Scientist: The target is viral A-type inclusion protein from Mucilaginibacter, possibly a single domain of it. Residues are numbered straight along each chain.

Target sequence: MKHLPILALIALLFFSCKDNTRDEKALLSDILKVHDKVMMKDEALMKNKSRVDSLLKLPAKDTTEKAALKSIGMKLTAADDTMGSWMNKFQTDMSGKSHDEVIKYYTDQKKQVMAVDSLVNTAISDADKYFSTHK

Starting nanobody, the first current lead: QVQLVETGGGSVQAGDSLTLSCAASERISDFLIMGWYRQVPGKEREPVAALGTIPDKANYADSVEGRFTISRDNAKNTMYLRMSSLKPEDTAVYYCAALLYDEDSGLQDYWGQGTQVTVSS

The predicted pose of the binder on its target:
Amino acid sequence: MKHLPILALIALLFFSCKDNTRDEKALLSDILKVHDKVMMKDEALMKNKSRVDSLLKLPAKDTTEKAALKSIGMKLTAADDTMGSWMNKFQTDMSGKSHDEVIKYYTDQKKQVMAVDSLVNTAISDADKYFSTHK
Amino acid sequence: QVQLVETGGGSVQAGDSLTLSCAASERISDFLIMGWYRQVPGKEREPVAALGTIPDKANYADSVEGRFTISRDNAKNTMYLRMSSLKPEDTAVYYCAALLYDEDSGLQDYWGQGTQVTVSS
């Protein structure tokens, strides 16, 4: 039994090292969950944008409908651009970064991807609402 | 609350240039999207230009593309719309608009009071 304390001490040191990276992994996991939700909405964005673009090529019944379609179209474009840019810039390789640097980066990126998700959802919802009330 | 104040409107001749400014009470780098709308009396507001912050990418209405340029100056906390080759159909009230994301309240829309642009033939 005299040898067990040494092994237990080594195990405690490894557990302590793992605890220092749990916050990093938790933030990354939160980011990736939102990323997956946003990626699943890419098809809905493109479908709504294509539908708006097609309708804008037709003669408008009145100027109110055309203005609403232009507004929805620009919102869909802005959402698509913002989503694509965030996904292109997001990096998971934190080699050479301190713990504090990684936490700051992931905390900031979590806020950004949540904003992207909200923008994408709102653009899709506005388009869906318009189409549910206009044929 | 976020306040947006437009300046730089006025009366010009067709073919002239004019630059609108939109001063914000919050840091414009914190906005998700900023943009310009315009309204002709008796018609609905229509989008003119939008500028995202992730990344800085501008989008324009077809009627103004190639003539108008949206930009921002984070140090001055101001967004701009540079309008060149102005036409009488550009006559409208121009509104600055912004979207801010807040973790508690979600996306919030903010609008300025508007500035008149009049383009004579």

All structures and binding outcomes here are computational predictions, not measurements. Trial 1 makes two edits to the nanobody: L to V at position 32 in CDR1, and I to L at position 54 in CDR2. What is the predicted effect?

Colleague: Neutral, so the starting design remains the current lead. Binder L32 packs against target A115 and L119, while V32 only grazes them. Binder I54 rests on target W86 and Q112; L54 keeps Q112 but swaps W86 for T82, and neighboring P55 gains contact with target K89. One plausible reading is that the shorter V gives up some greasy contact while the reshuffled CDR2 compensates, but the edits came together.

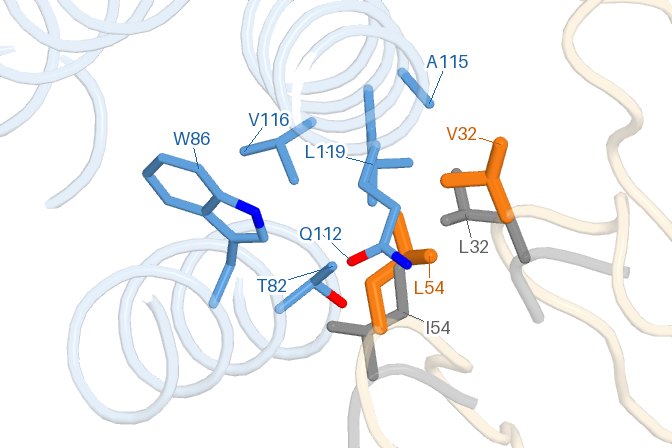
Binder edits L32V and I54L near target T82, W86, Q112, A115, V116 and L119, with the old side chains gray, the new ones orange and the target's residues blue. Each close-up shows one of several predicted models, with close polar atoms joined by dashes; the text goes by what most predictions agree on, which may be fewer bonds.

Scientist: Trial 2 returns to the starting design and changes L to R at position 32, with K to G at position 57 in CDR2. How does that pair fare?

Colleague: It is predicted to be strongly deleterious, and the current lead stays. L32 sits against target A115 and L119, and K57 forms a salt bridge with target D81. The edited binder no longer settles into a reliable predicted pose, so its new contacts can't be read. G57 has no side chain to pair with D81, and R32 puts a charge where a greasy side chain sat. Either could plausibly hurt; the trial doesn't separate them.

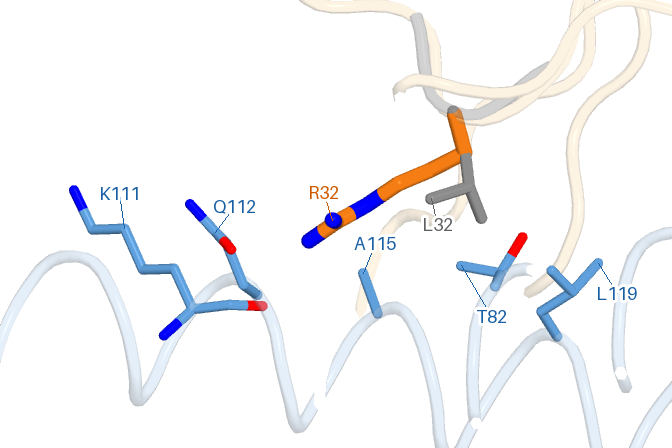
Binder edit L32R, laid onto the earlier design's pose, near target T82, K111, Q112, A115 and L119.

Scientist: In trial 3, I becomes N at position 54, and Y becomes E at position 101 in CDR3. Does the current lead change?

Colleague: No. The pair is expected to reduce affinity greatly. In the current lead, I54 packs against target W86 and Q112, while Y101 covers M114, A115 and S118. With both edits, the binding position becomes uncertain. A likely factor is the loss of greasy surface at 54 and aromatic surface at 101, though the share due to each is unknown.

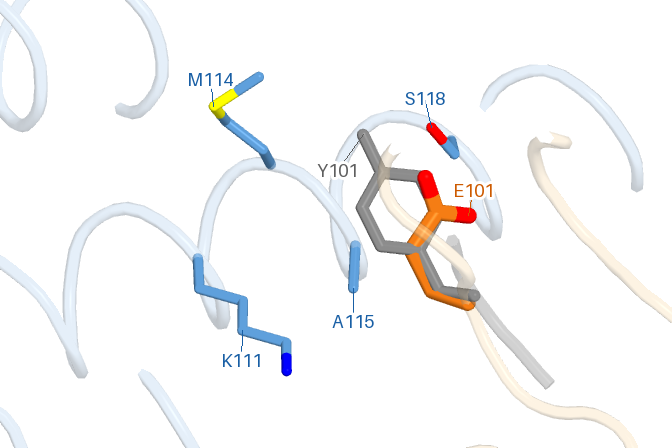
Binder edit Y101E near target K111, M114, A115 and S118.

Scientist: Trial 4 is a single edit, L to R at position 99 in CDR3. What does it do?

Colleague: It is predicted to weaken binding by a wide margin, so it isn't carried forward. L99 makes only slight contact with target L119, yet the model loses confidence in the whole pose once R is there. This loss does belong to one edit. The small original contact doesn't explain its size; perhaps a long, charged side chain is poorly tolerated beside a greasy residue.

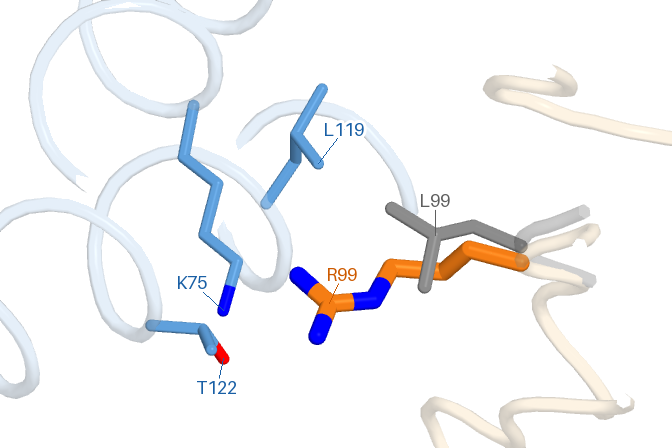
Binder edit L99R near target K75, L119 and T122.

Scientist: Trial 5 pairs L to W at position 32 with L to F at position 107 in CDR3. Both new residues are aromatic. What is expected?

Colleague: A large loss of affinity, leaving the current lead in place. L32 packs on target A115 and L119, and L107 on S118, L119 and T122. No dependable pose emerges for the edited pair. Both replacements stay greasy, so lost hydrophobic character is a poor explanation; their greater bulk may be harder to fit. Which one matters more is unresolved.

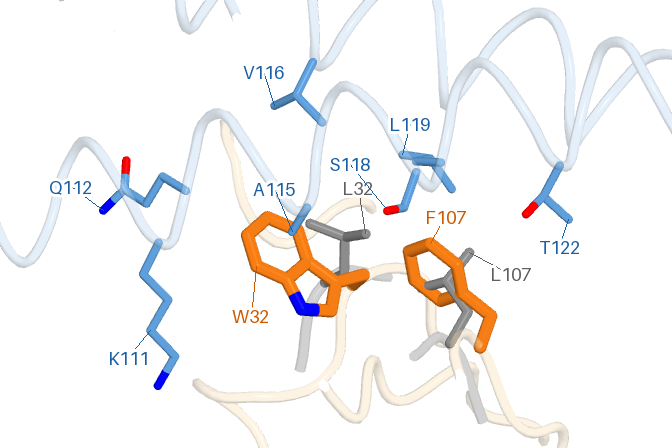
Binder edits L32W and L107F near target K111, Q112, A115, V116, S118, L119 and T122.

Scientist: Trial 6 has three edits: L to F at position 32, K to R at position 57, and E to K at position 103 in CDR3. How do they do together?

Colleague: The predicted effect is strongly negative, and none is kept. Before the edits, L32 packs on target A115 and L119, K57 pairs with target D81, and E103 has no steady target contact. Afterward the binding position can't be assigned with confidence. R57 retains the positive charge that suits D81, so charge loss there can't be the reason. The contacts don't show which edit is responsible.

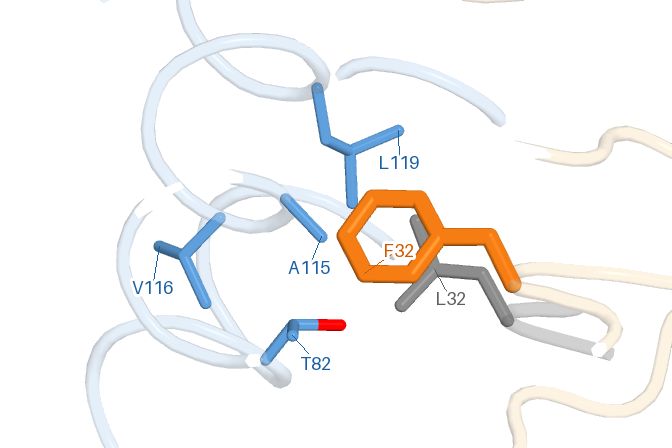
Binder edit L32F near target T82, A115, V116 and L119.

Scientist: Trial 7 combines I to L at position 54 with E to W at position 103. Where does that leave the current lead?

Colleague: Replaced: the pair is predicted to strengthen binding, and both edits are carried forward. L54 moves from target W86 and Q112 to T82 and Q112, and its backbone hydrogen-bonds to the backbone of W86. E103 had no steady partner, whereas W103 packs on target K110, K111 and M114. Binder P55 also gains K89, and Y101 gains K111. W's broad aromatic surface probably adds useful coverage, but credit for the improvement remains shared.

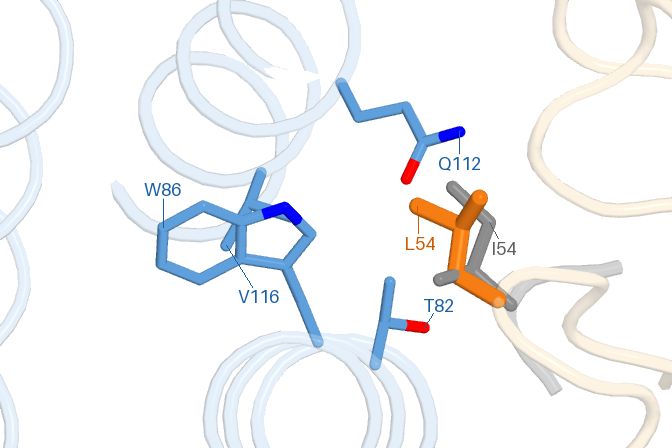
Binder edit I54L near target T82, W86, Q112 and V116.

Scientist: Building on that, trial 8 changes L to N at position 32 and L to Y at position 107. Is this pair beneficial?

Colleague: Far from it: binding is predicted to weaken severely, and the current lead holds. L32 had been packing on target A115 and L119, and L107 on S118 and L119. The new version has no trustworthy pose. N32 is polar where the target offers a greasy surface, and Y107 is larger and more polar than L. Those mismatches may contribute, but their effects are not separated.

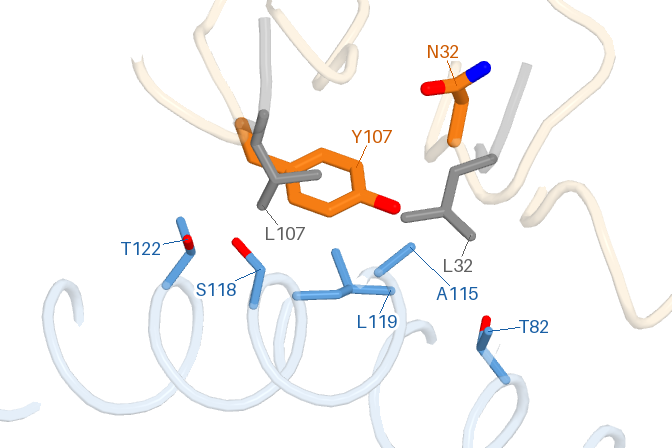
Binder edits L32N and L107Y near target T82, A115, S118, L119 and T122.

Scientist: Trial 9 tests position 101 alone, Y to A. How much does that one side chain matter?

Colleague: A great deal, by this prediction: the edit is strongly deleterious and is dropped. Y101 spans target K111, M114, A115 and S118. A101 keeps only a tiny side chain, and the predicted complex loses its clear arrangement. Because nothing else changed, the loss can be assigned to this edit, probably through the missing aromatic surface.

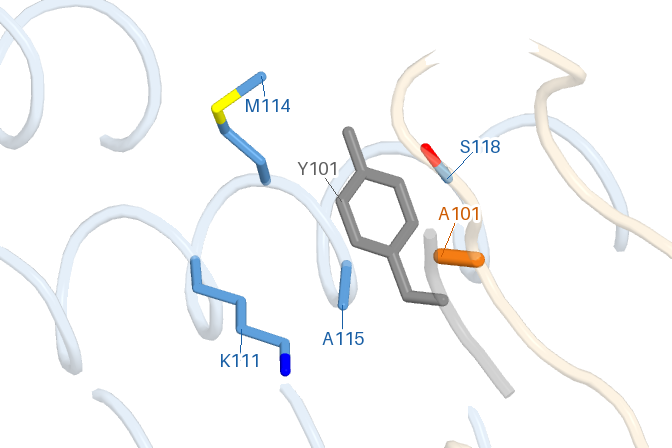
Binder edit Y101A near target K111, M114, A115 and S118.

Scientist: Trial 10 is another single edit, P to D at position 55 in CDR2. What happens?

Colleague: It is expected to enhance affinity, and D55 joins the current lead. P55 packs on target S85 and K89; D55 keeps S85 and adds a hydrogen bond to it. Around it, binder L32 reaches T82, while L54 trades T82 for W86 and its backbone hydrogen-bonds to K89. A polar side chain facing S85 is a reasonable explanation for the gain.

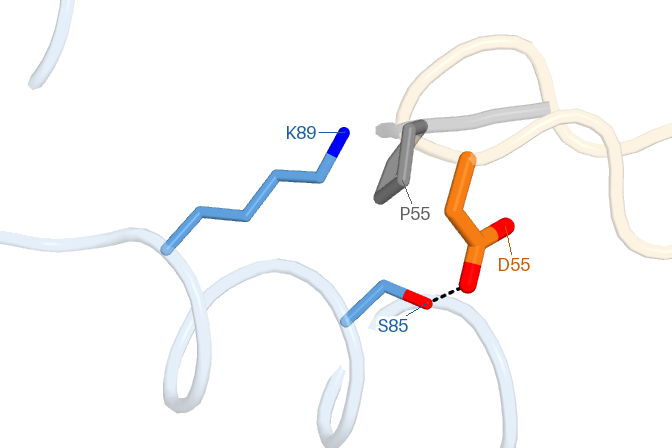
Binder edit P55D near target S85 and K89.

Scientist: Trial 11 changes three positions at once: L to I at 54, D to P at 55, and W to S at 103. Is that better or worse than the current lead?

Colleague: Much worse, with a strongly negative predicted effect, so all three are set aside. I54 touches target T82, W86 and Q112 but lacks L54's backbone hydrogen bond to K89. P55 packs on T82 and S85 without D55's hydrogen bond. S103 has no steady contact, whereas W103 covered K110, K111 and M114. Binder Y101 also loses K111. The lost aromatic surface at 103 is a likely contributor, not a proven sole cause.

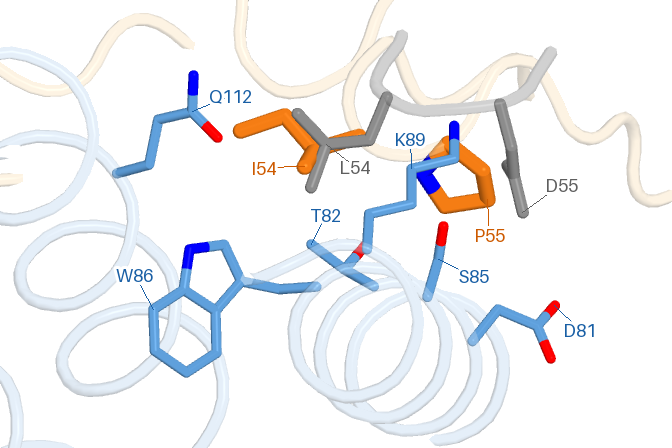
Binder edits L54I and D55P near target D81, T82, S85, W86, K89 and Q112.

Scientist: Trial 12 keeps L54 and makes only the other two edits, D to P at 55 and W to S at 103. What does that reveal?

Colleague: This pair alone is also predicted to weaken binding greatly, so a large loss doesn't require the change at 54. The current lead stands. P55 still packs on target S85 but loses the hydrogen bond, and S103 again leaves K110, K111 and M114 uncovered. Binder L32 drops T82, and L54 loses both W86 and its backbone bond to K89. S is too small to replace W's surface, which may explain part of the result.

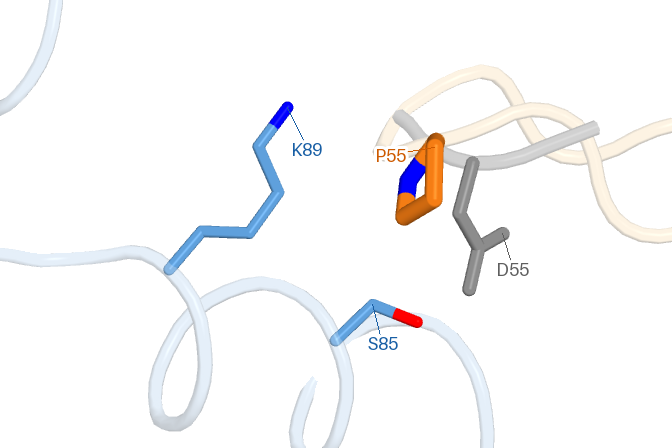
Binder edit D55P near target S85 and K89.

Scientist: Trial 13 alters CDR3 in three places: L to F at 99, Y to R at 101, and L to F at 107. How does the prediction come out?

Colleague: Negative, though not among the severest losses, and the current lead is unchanged. F99 packs on target K75, and F107 covers A115, S118 and L119, one residue more than L107 did. But R101 merely grazes A115, where Y101 had also covered K111, M114 and S118. Binder W103 loses K110, and L54 loses its backbone bond to K89. R101 places a positive charge near K111 and lacks an aromatic ring, a plausible drawback within this combined result.

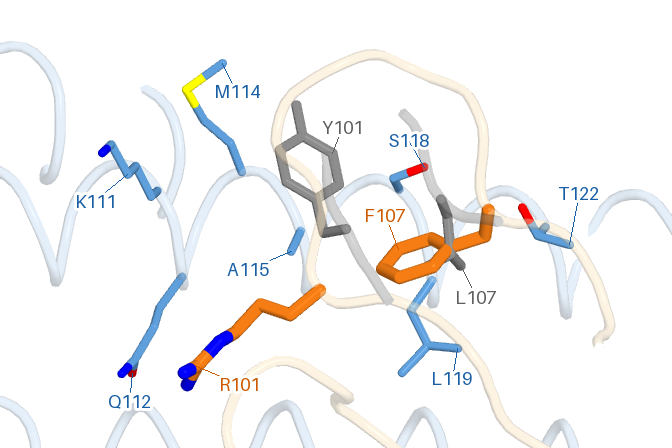
Binder edits Y101R and L107F near target K111, Q112, M114, A115, S118, L119 and T122.

Scientist: Trial 14 makes L into F at position 54, D into P at 55, and L into D at 107. Does any of it carry forward?

Colleague: None of it, because the combination is predicted to be highly deleterious. L54 had packed on target W86 with a backbone bond to K89, D55 had bonded to S85, and L107 had rested on S118 and L119. The edited interface can't be placed with confidence. D107 brings negative charge to a spot served by a greasy side chain, one possible cause among three edits.

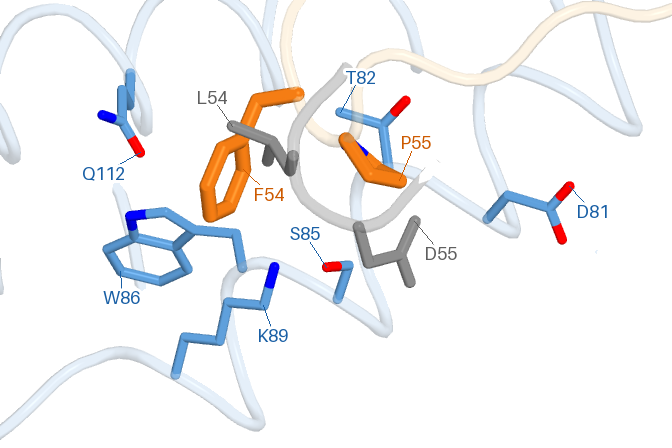
Binder edits L54F and D55P near target D81, T82, S85, W86, K89 and Q112.

Scientist: Trial 15 works within CDR2: G to L at position 52, T to I at 53, and D to P at 55. What is the outcome?

Colleague: Binding is predicted to strengthen, so all three enter the current lead. G52 had no steady target contact; L52 packs on A78 and D81. I53, like T53, has none. P55 gives up D55's hydrogen bond to S85 but packs on T82 and S85. Binder L54 regains T82 and loses W86, while L32 loses T82. The new greasy surface at 52 likely helps, although the trial doesn't isolate it.

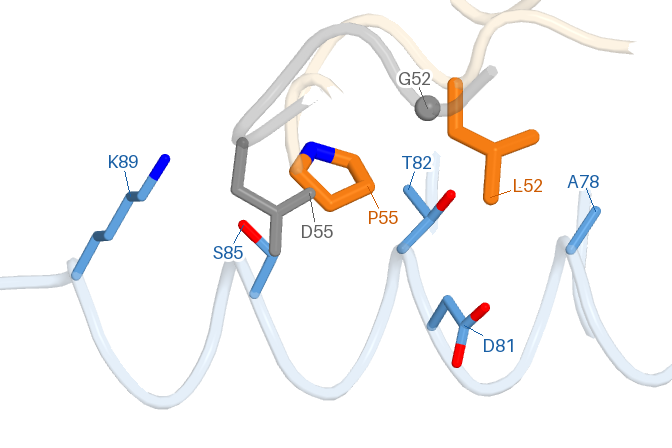
Binder edits G52L and D55P near target A78, D81, T82, S85 and K89.

Scientist: Trial 16 changes L to F at position 32, L to I at 54, and W to D at 103. How does this compare?

Colleague: It is expected to reduce affinity sharply, and the current lead remains. F32 actually reaches more of the target: T82 and V116 as well as A115 and L119. But I54 keeps only Q112, losing T82 and the backbone bonds to S85 and K89. D103 has no steady contact, and binder Y101 loses K111. D's negative charge could in principle suit K110 and K111, but here it doesn't replace W's packing. The three effects remain entangled.

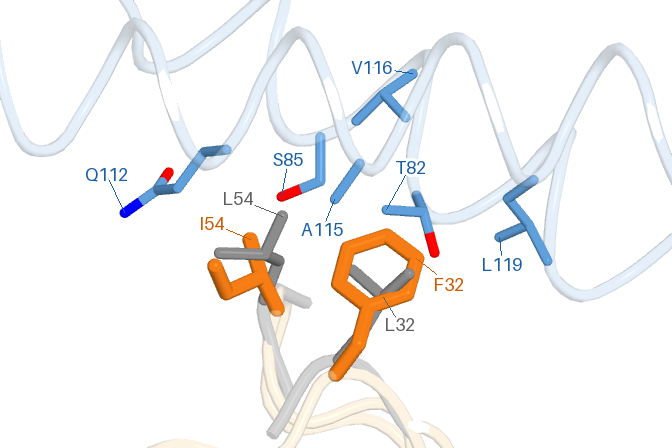
Binder edits L32F and L54I near target T82, S85, Q112, A115, V116 and L119.

Scientist: Trial 17 is L to V at position 52 alone. Is the shorter greasy side chain enough?

Colleague: Not according to the prediction: the effect is negative, and L52 stays. V52 still packs on target A78 but loses D81. Elsewhere, binder I33 gains A78 and L54 gains S85 and W86, while L32 loses L119, L54 loses Q112 and P55 loses T82. V's smaller size probably leaves this spot less well filled.

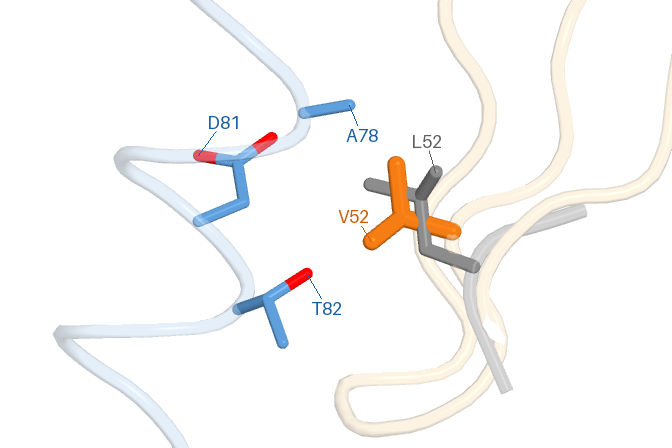
Binder edit L52V near target A78, D81 and T82.

Scientist: Which design is the overall best, and what does this target want from a binder?

Colleague: The best is the version from trial 15. Relative to the start, it carries L52, I53, L54 and W103, with P55 back in its original form. It is predicted to bind far better than the starting design, with a confident interface.

Final nanobody: QVQLVETGGGSVQAGDSLTLSCAASERISDFLIMGWYRQVPGKEREPVAALLILPDKANYADSVEGRFTISRDNAKNTMYLRMSSLKPEDTAVYYCAALLYDWDSGLQDYWGQGTQVTVSS

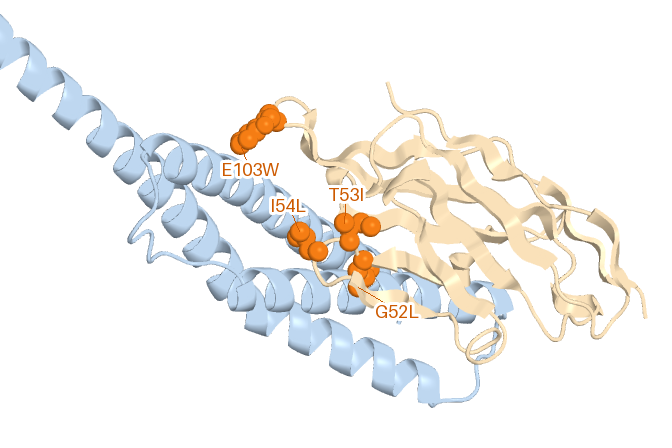
The whole final complex, with the target pale blue, the binder pale orange, and the side chains that differ from the start shown as orange spheres.

The predictions favor greasy and aromatic side chains across the target's helices, supported by a few polar contacts. Y101 has the clearest case: A alone is very damaging, and the combinations containing E or R also lose. Keep its aromatic surface over K111, M114, A115 and S118. W103 is favored over K110, K111 and M114; S and D lose that packing, though always alongside other edits.

At 52, L is favored over V for reaching A78 and D81. At 54, L suits the best design, but I was never tested alone there. Position 55 depends on its surroundings: D helps in one background, while P works alongside L52 and I53.

Keep L32 near A115 and L119, and L107 near S118. Polar, charged or bulkier replacements at these positions appear only in losing combinations, so caution is better supported than a firm ban. V32 was neutral alongside L54. K57 is worth retaining for its salt bridge with D81, though its own contribution was never isolated. Avoid R at 99, which is strongly unfavorable by itself even though L99 barely meets the target.